# Tuning a minibinder against peptide deformylase

The binder covers a mixed surface on peptide deformylase from Chrysiogenaceae: an exposed strand edge, a hydrophobic helix face beside it, and several loops carrying charged side chains. All structures and binding changes here come from computation, with nothing measured.

Target: MIHPILTYPDPLLKKISQPVTQFDSALQQLVSDMFDTMYNANGVGLAAPQIGILRRICVLDPASGKEEEAQPLVLINPQILSGEGLTTFEEGCLSVPGYYGEIKRYERIQVQFNDLQGQEQTAILDGFTAIIAQHEMDHLNGKLFIEHLGSSERDLIRRKIRKAMKEGSYQ

Starting binder (85 residues): SEFVQVAPPSPRNEPGLRAAFREFARRVANGEEVDPREFYEELKAIAEASGDPPTRYVSLRELARALREGSEEGFIELLREPAQF

Computed backbone of the complex, before any changes:
């Protein structure tokens, strides 16, 4: 099922998401819906708060929107244990449509998370997948990518969005 | 498929990016087996020479497809398109 994606300045995007404690068929259906929503939007990642569900769930696929073999990954209750290597990447976000920024992320992370069955996993993510994962995990803490920009650039983006909303051109 | 970091087109690098694309696409059109990693390494060298940071990801398969299709503007657009998270 496709869910509406919330956009800045929706207040739900600022909220802290809560841990998943029930690994049941409802969770499996939600994760399936999140992948459907992500693929339909040609996104490489999606976090549950972006569809209004305040749960610590991320889905990602670096091959999304490409004629590539799918590489789906689901991160439930993710926690970064370590990070190394800084790289700069120009990020966009489905919840901040039409705006982009150059963001520094770790190019390699060790992440601890639960799978769909609730089993604890630890993985090394690197490159594009590591960047996507960090972006989606920020959503679980109510942080949009613009929070990583210098204050003047972030304020300019916020003013442009406010103006676009008044003019009916935002999205 | 493997994802690689590339620089988006800039005034400094775009002439080089286009020239490299034309040469590699010509080789493919002439029936040569061209490894898209060889093309990627050329793009990387052009970006390094111009000082442009590699702020995009593309796949080697996308690079190979661009060479087969032979569309110079399609290739430039591939490098220009930002990712949606």
């Amino acid at each position: 099922m496709i869910h509406p994606i919330l956009t800045y300045p929706d207040p739900l995007l600022k909220k802290i998401s809560q841990p998943v404690t029930q690994f049941d068929s409802a969770l499996q259906q939600l994760v399936s819906d999140m992948f459907d929503t992500m693929y339909n939007a040609n996104g490489v990642g999606l976090a549950a708060p972006q569809i209004g569900i305040l749960r610590r769930i991320c889905v990602l696929d670096p091959a999304s929107g490409k004629e590539e073999e799918a590489q789906p990954l689901v991160l439930i209750n993710p926690q970064i244990l370590s990070g190394e290597g800084l790289t700069t990447f120009e990020e966009g976000c489905l919840s901040v449509p039409g705006y982009y920024g150059e963001i520094k992320r770790y190019e390699r992370i060790q992440v601890q998370f639960n799978d769909l069955q609730g089993q604890e996993q630890t993985a090394i993510l690197d490159g594009f997948t590591a960047i996507i994962a960090q972006h989606e995990m920020d959503h679980l803490n109510g942080k949009l990518f613009i929070e990583h920009l210098g204050s003047s650039e972030r304020d300019l983006i916020r003013r442009k969005i406010r103006k676009a909303m008044k003019e009916g051109s935002y999205q | 498929s493997e994802f690689v970091q590339v620089a988006p087109p800039s005034p400094r690098n775009e002439p080089g990016l286009r020239a490299a694309f034309r040469e590699f696409a010509r080789r493919v059109a002439n029936g040569e087996e061209v490894d898209p990693r060889e093309f990627y390494e050329e793009l990387k060298a052009i970006a390094e020479a111009s000082g442009d940071p590699p702020t995009r990801y593309v796949s080697l398969r996308e690079l190979a497809r661009a060479l087969r299709e032979g569309s110079e503007e399609g290739f430039i657009e591939l490098l220009r398109e930002p990712a949606q998270f």

Each variant is built on, and compared with, the best design so far, called the working design.

## 1. F3M, Q5N, E62Y

Binder Phe3 rests against the target's Pro62, Ala63, Lys66 and Phe128. Binder Gln5 hydrogen-bonds to target Thr87, and binder Glu62 forms a salt bridge with target Lys66.

The predicted verdict is strongly detrimental. The variant has no reliable docked arrangement, so its contacts can't be read. Disturbing three attachment points together may be too much, and the starting design stays.

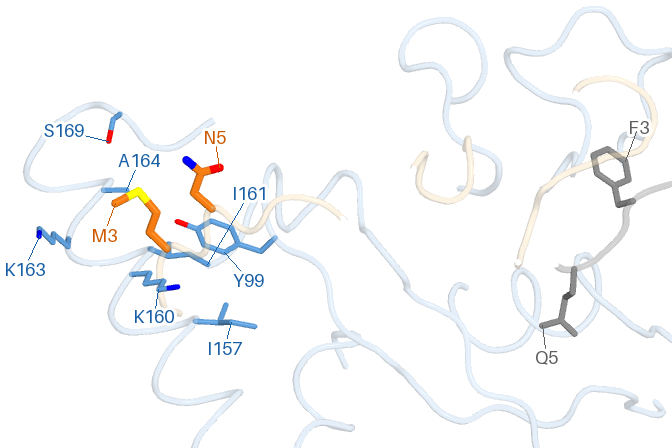
F3M and Q5N, overlaid on the earlier pose with target Tyr99, Ile157 and Lys160 drawn; old side chains are gray, new ones orange and target residues blue. Here and below, any dashes link polar atoms that lie close in one sampled model; the discussion ignores those that don't recur across predictions.

## 2. R56Y, R65Q, Q84E

Binder Arg56 and Arg65 pair with target Glu90 and Glu67, respectively. Gln84, in the binder's tail, touches target Leu94 and hydrogen-bonds to Tyr100 and the Val44 backbone.

These swaps likely make a looser binder and are dropped. Glu84 adds a bond to the target's Cys93 backbone, but both salt bridges disappear. Losing positive charge beside these glutamates plausibly outweighs the gain.

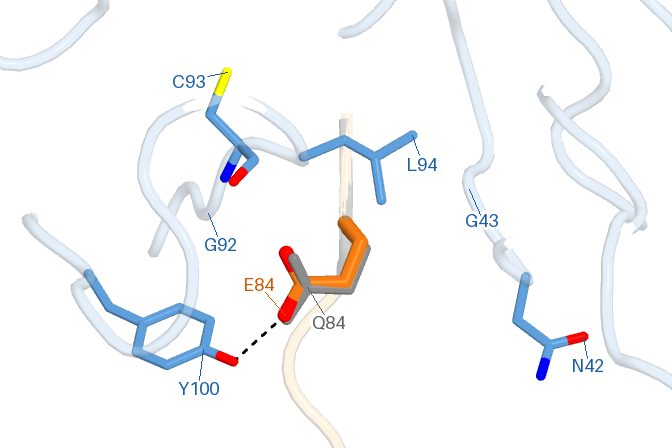
Q84E with target Cys93, Leu94 and Tyr100.

## 3. Q5R

Gln5, on the binder's first strand, hydrogen-bonds to target Thr87.

For this variant, predicted affinity improves, and it becomes the working design. Arg5 keeps that bond, adds one to the target's Thr88 backbone and forms a salt bridge with target Glu107. The longer, charged side chain probably helps by reaching these extra partners, although binder Thr55 and Tyr57 lose some contacts.

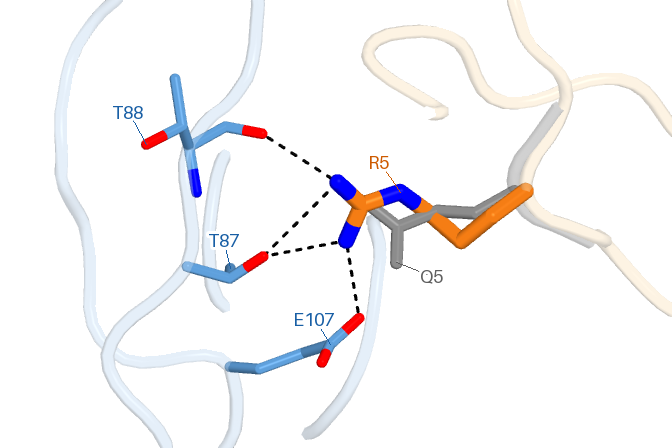
Q5R with target Thr87, Thr88 and Glu107.

## 4. F85L

The binder's last residue, Phe85, sits among the target's Val44, Phe89, Glu91, Ile131, Ile132 and His135, with backbone bonds to Gly92 and Leu94.

Relative to the working design, computed affinity is raised, so the swap is kept. Leu85 touches less of the pocket, retaining target Phe89, Glu91 and His135 and the Gly92 bond. Its backbone now bonds to target His135, while binder Gln84 reaches the target's Cys93 backbone. A smaller hydrophobic side chain may let the tail settle more comfortably.

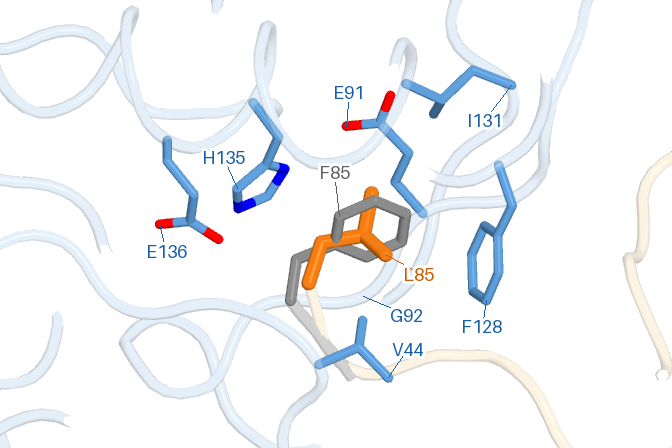
F85L with target Val44, Glu91, Ile131 and His135.

## 5. E23R, Q84R

Glu23, on the binder's first helix, has no lasting target contact. Binder Gln84 touches target Leu94 and bonds to Val44, Cys93 and Tyr100.

Against the target, the pair has essentially no predicted effect and is not kept. Arg23 also makes no lasting contact. Arg84 trades the target's Cys93 and Tyr100 bonds for one to its Ala41 backbone, perhaps a roughly even exchange.

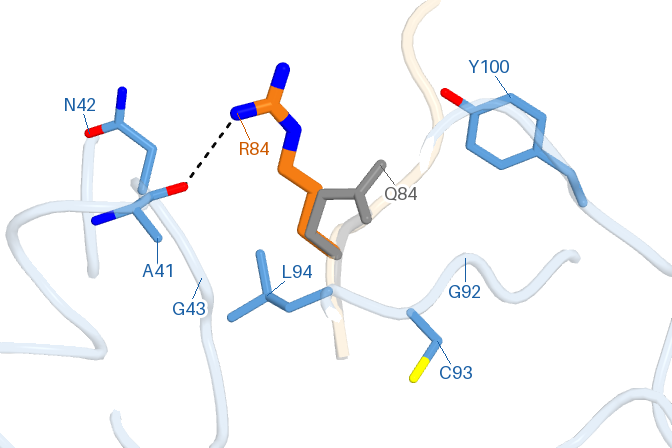
Q84R with target Ala41, Cys93, Leu94 and Tyr100.

## 6. R56N, A83Y, L85F

Binder Arg56 pairs with target Glu90, Ala83 lies against target Phe89 and Phe128, and Leu85 occupies the pocket by target His135.

The modelled verdict is heavily detrimental, and the variant is dropped. Asn56 loses the salt bridge, Tyr83 reaches target Val44 and Lys66, and Phe85 regains broad pocket contact. Lost charge pairing and a bulkier tail could both contribute.

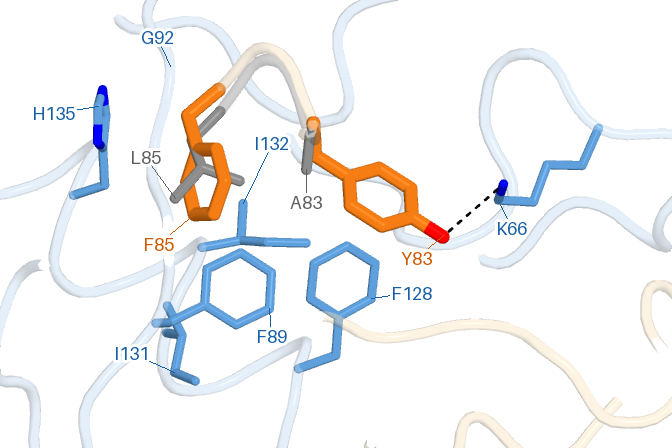
L85F and A83Y with target Lys66, Phe89, Phe128 and His135.

## 7. R56F, L85F

Again the binder residues are Arg56, paired with target Glu90, and Leu85, beside target Phe89, Glu91 and His135.

These swaps likely make a much looser binder, so the working design stands. Phe56 lies against target Glu90 but cannot complement its charge. Phe85 touches more of the pocket, while binder Gln84 loses its bond to target Cys93. Either swap could account for the decline.

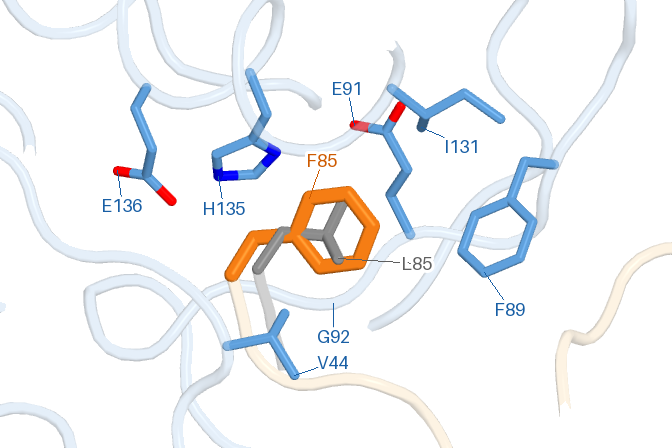
L85F with target Val44, Phe89, Ile131 and His135.

## 8. F3I, Y57E, R65K

Binder Phe3 and Tyr57 both touch target Phe128. Tyr57 also meets target Phe89 and Gly127 and bonds to Glu107, while binder Arg65 bonds to the target backbone at Lys66 and Glu67.

Predicted affinity declines sharply, and the variant is discarded. No dependable binding geometry emerges. Placing a carboxylate beside the target's phenylalanines is a reasonable suspect, but the other swaps may share the blame.

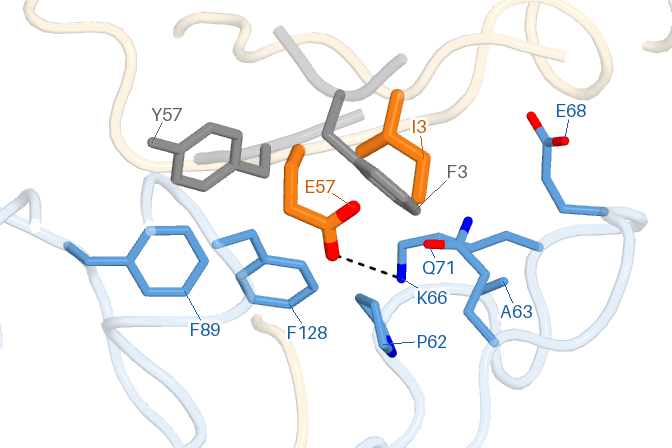
Y57E and F3I with target Pro62, Lys66, Phe89 and Phe128.

## 9. P82T

Pro82, in the binder's tail, leans on target Tyr100.

Relative to the working design, computed affinity is lowered, so proline stays. Thr82 still touches target Tyr100 and adds a hydrogen bond to Glu90, while binder Arg65 loses its bond to target Lys66. Proline restricts the backbone, and that stiffness may be worth more than the new bond.

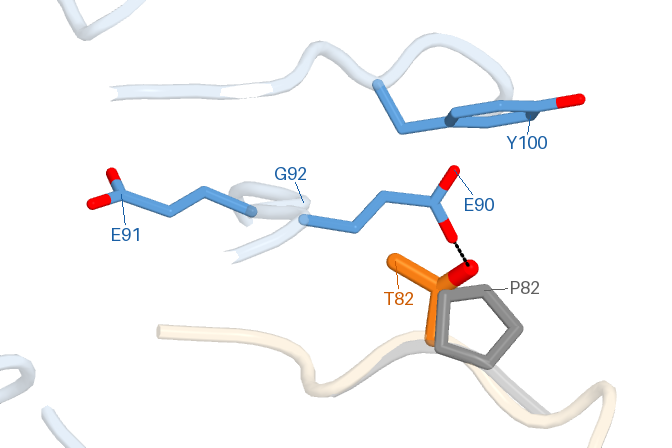
P82T with target Glu90 and Tyr100.

## 10. R5Q, P53K, A64E

Binder Arg5 engages target Thr87, Thr88 and Glu107. The binder's Pro53, in a loop, and Ala64, on its third helix, have no persistent partners on the target.

The combination is predicted to be favorable and becomes the working design. Gln5 keeps only the bond to target Thr87, Lys53 forms a salt bridge with target Glu102, and Glu64 makes no stable contact. Since arginine helped at position 5 on its own, the new bridge is a plausible source of the gain, though it isn't tested separately.

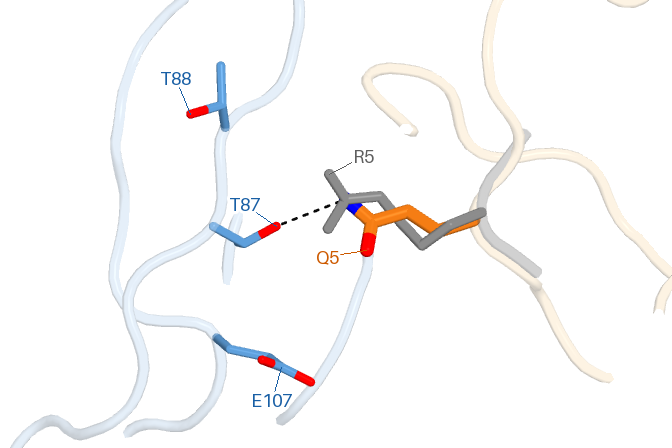
R5Q with target Thr87, Thr88 and Glu107.

## 11. F3T, Q84F

Binder Phe3 covers the target patch of Pro62, Ala63, Lys66 and Phe128. Binder Gln84 bonds to target Val44, Cys93 and Tyr100.

The computed verdict is severely detrimental, and neither swap is kept. Thr3 only grazes target Phe128. Phe84 lies along the target's Gly92, Cys93, Leu94 and Tyr100 but offers no side-chain hydrogen bonds. Since the Arg84 variant also lost those bonds without a predicted penalty, the missing Phe3 ring may matter more.

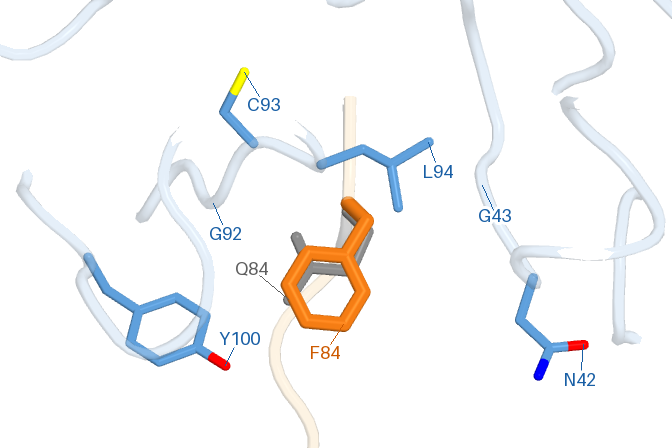
Q84F with target Gly92, Cys93, Leu94 and Tyr100.

## 12. R56Q, E62K

Binder Arg56 pairs with target Glu90. Binder Glu62 pairs with target Lys66, though it also sits near the like-charged target Glu68.

These swaps likely make a far looser binder and are dropped. Both new side chains only brush the target, and both original salt bridges vanish. Binder Arg65 trades its backbone bonds for a bridge to target Glu67, which apparently cannot compensate.

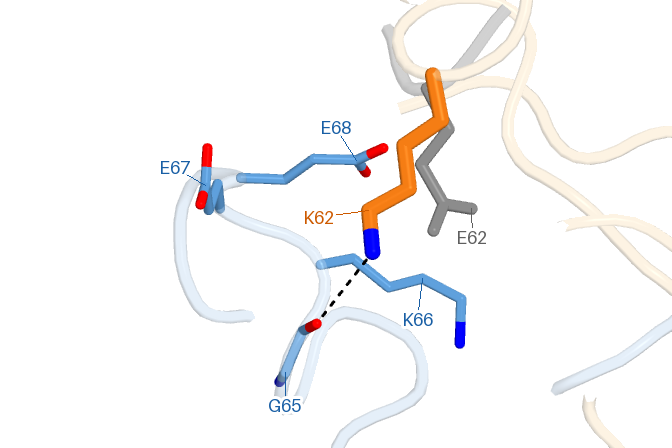
E62K with target Gly65, Lys66, Glu67 and Glu68.

## 13. L85F

Binder Leu85 now touches target Phe89, Glu91, Phe128 and His135, with a backbone bond to Gly92.

With this swap alone, predicted affinity falls steeply, so leucine stays. Phe85 adds contact with target Val44, Ile131 and Ile132, plus a backbone bond to Leu94. Those contacts don't explain the loss, although the ring may fit with some strain. The result agrees with variant 4 and suggests that Phe85 contributed in variants 6 and 7.

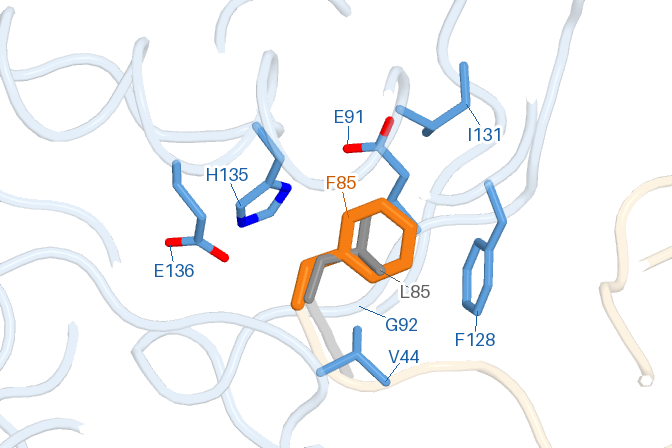
L85F with target Val44, Phe128, Ile131 and His135.

## 14. L85W

The same binder Leu85 sits against target Phe89, Glu91, Phe128 and His135.

Relative to the working design, modelled affinity is greatly lowered, and the swap is dropped. Trp85 contacts the pocket extensively, but binder Ala83 loses its contact with target Phe89 and its backbone bond to Gly92. The large indole seems to get in at the expense of the neighboring tail.

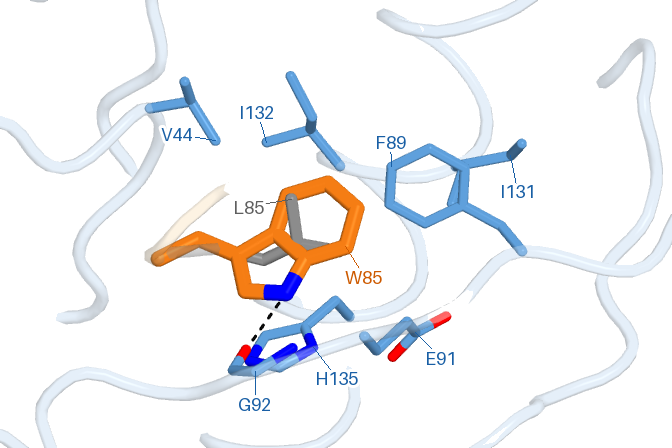
L85W with target Val44, Phe89, Gly92 and His135.

## 15. Y57V, R61Q

Tyr57, on the binder's second strand, lies against target Phe89, Gly127, Phe128 and Ile131. Binder Arg61 touches target Glu68.

The pair is predicted to be favorable and is carried forward. Val57 still meets both target phenylalanines, and Gln61 still touches target Glu68. Binder Gln5 gains a bond to target Thr88, Thr55 reaches target Glu102, and Leu85 reaches target Val44. A compact, strand-friendly valine may help the binder seat, but the two swaps can't be separated.

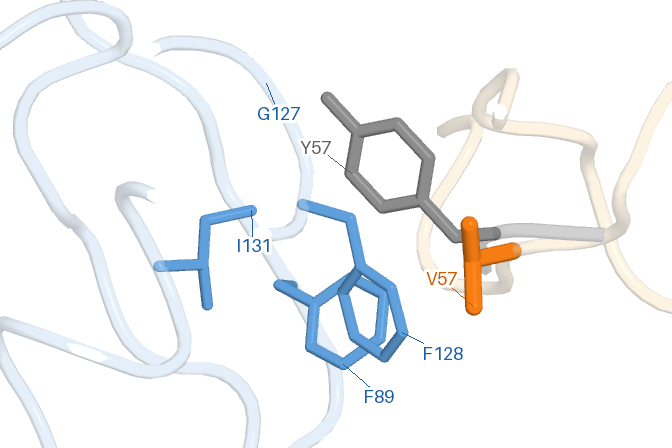
Y57V with target Phe89, Gly127, Phe128 and Ile131.

## 16. V57T, E62R

Binder Val57 touches target Phe89 and Phe128, and binder Glu62 pairs with target Lys66.

The predicted verdict is strongly detrimental, and the working design stands. The variant has no trustworthy placement on the target. A hydroxyl at a hydrophobic site and a positive charge facing target Lys66 are both plausible causes.

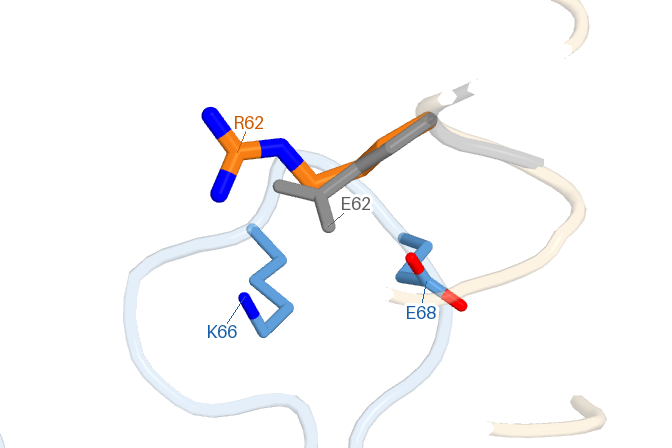
E62R, overlaid on the earlier pose, with target Lys66 and Glu68.

## What this target wants from a binder

The best design is variant 15, which differs from the start by P53K, Y57V, R61Q, A64E and F85L. It has a confidently modelled interface and is predicted to bind far better than the starting design.

Final binder: SEFVQVAPPSPRNEPGLRAAFREFARRVANGEEVDPREFYEELKAIAEASGDKPTRVVSLQELERALREGSEEGFIELLREPAQL

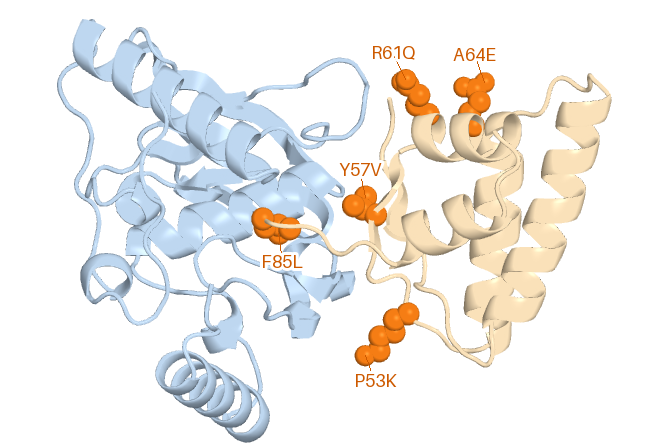
The final complex, with the target pale blue, the binder pale orange and side chains that differ from the start as orange spheres.

The predictions favor a tail held by backbone bonds, with binder Ala83 and Leu85 bonding to target Gly92 and Gln84 to target Val44. Single swaps support proline at binder position 82 and, most clearly, leucine at 85. Avoid phenylalanine or tryptophan at 85, even though they touch more of the pocket.

Around target Phe89 and Phe128, the favored binder side chains are hydrophobic: Phe3, Val57 and Ala83. Along the target's strand, binder Thr55 bonds backbone to backbone with Glu90, and glutamine or arginine at position 5 reaches target Thr87.

The predictions also favor matched charges, with binder Lys53 facing target Glu102, Arg56 facing target Glu90, and Glu62 facing target Lys66. Every variant that replaces binder Phe3, Arg56 or Glu62, or puts glutamate or threonine at 57, is predicted to bind worse. Each carries other swaps too, so these are changes to be wary of, with their individual costs unknown.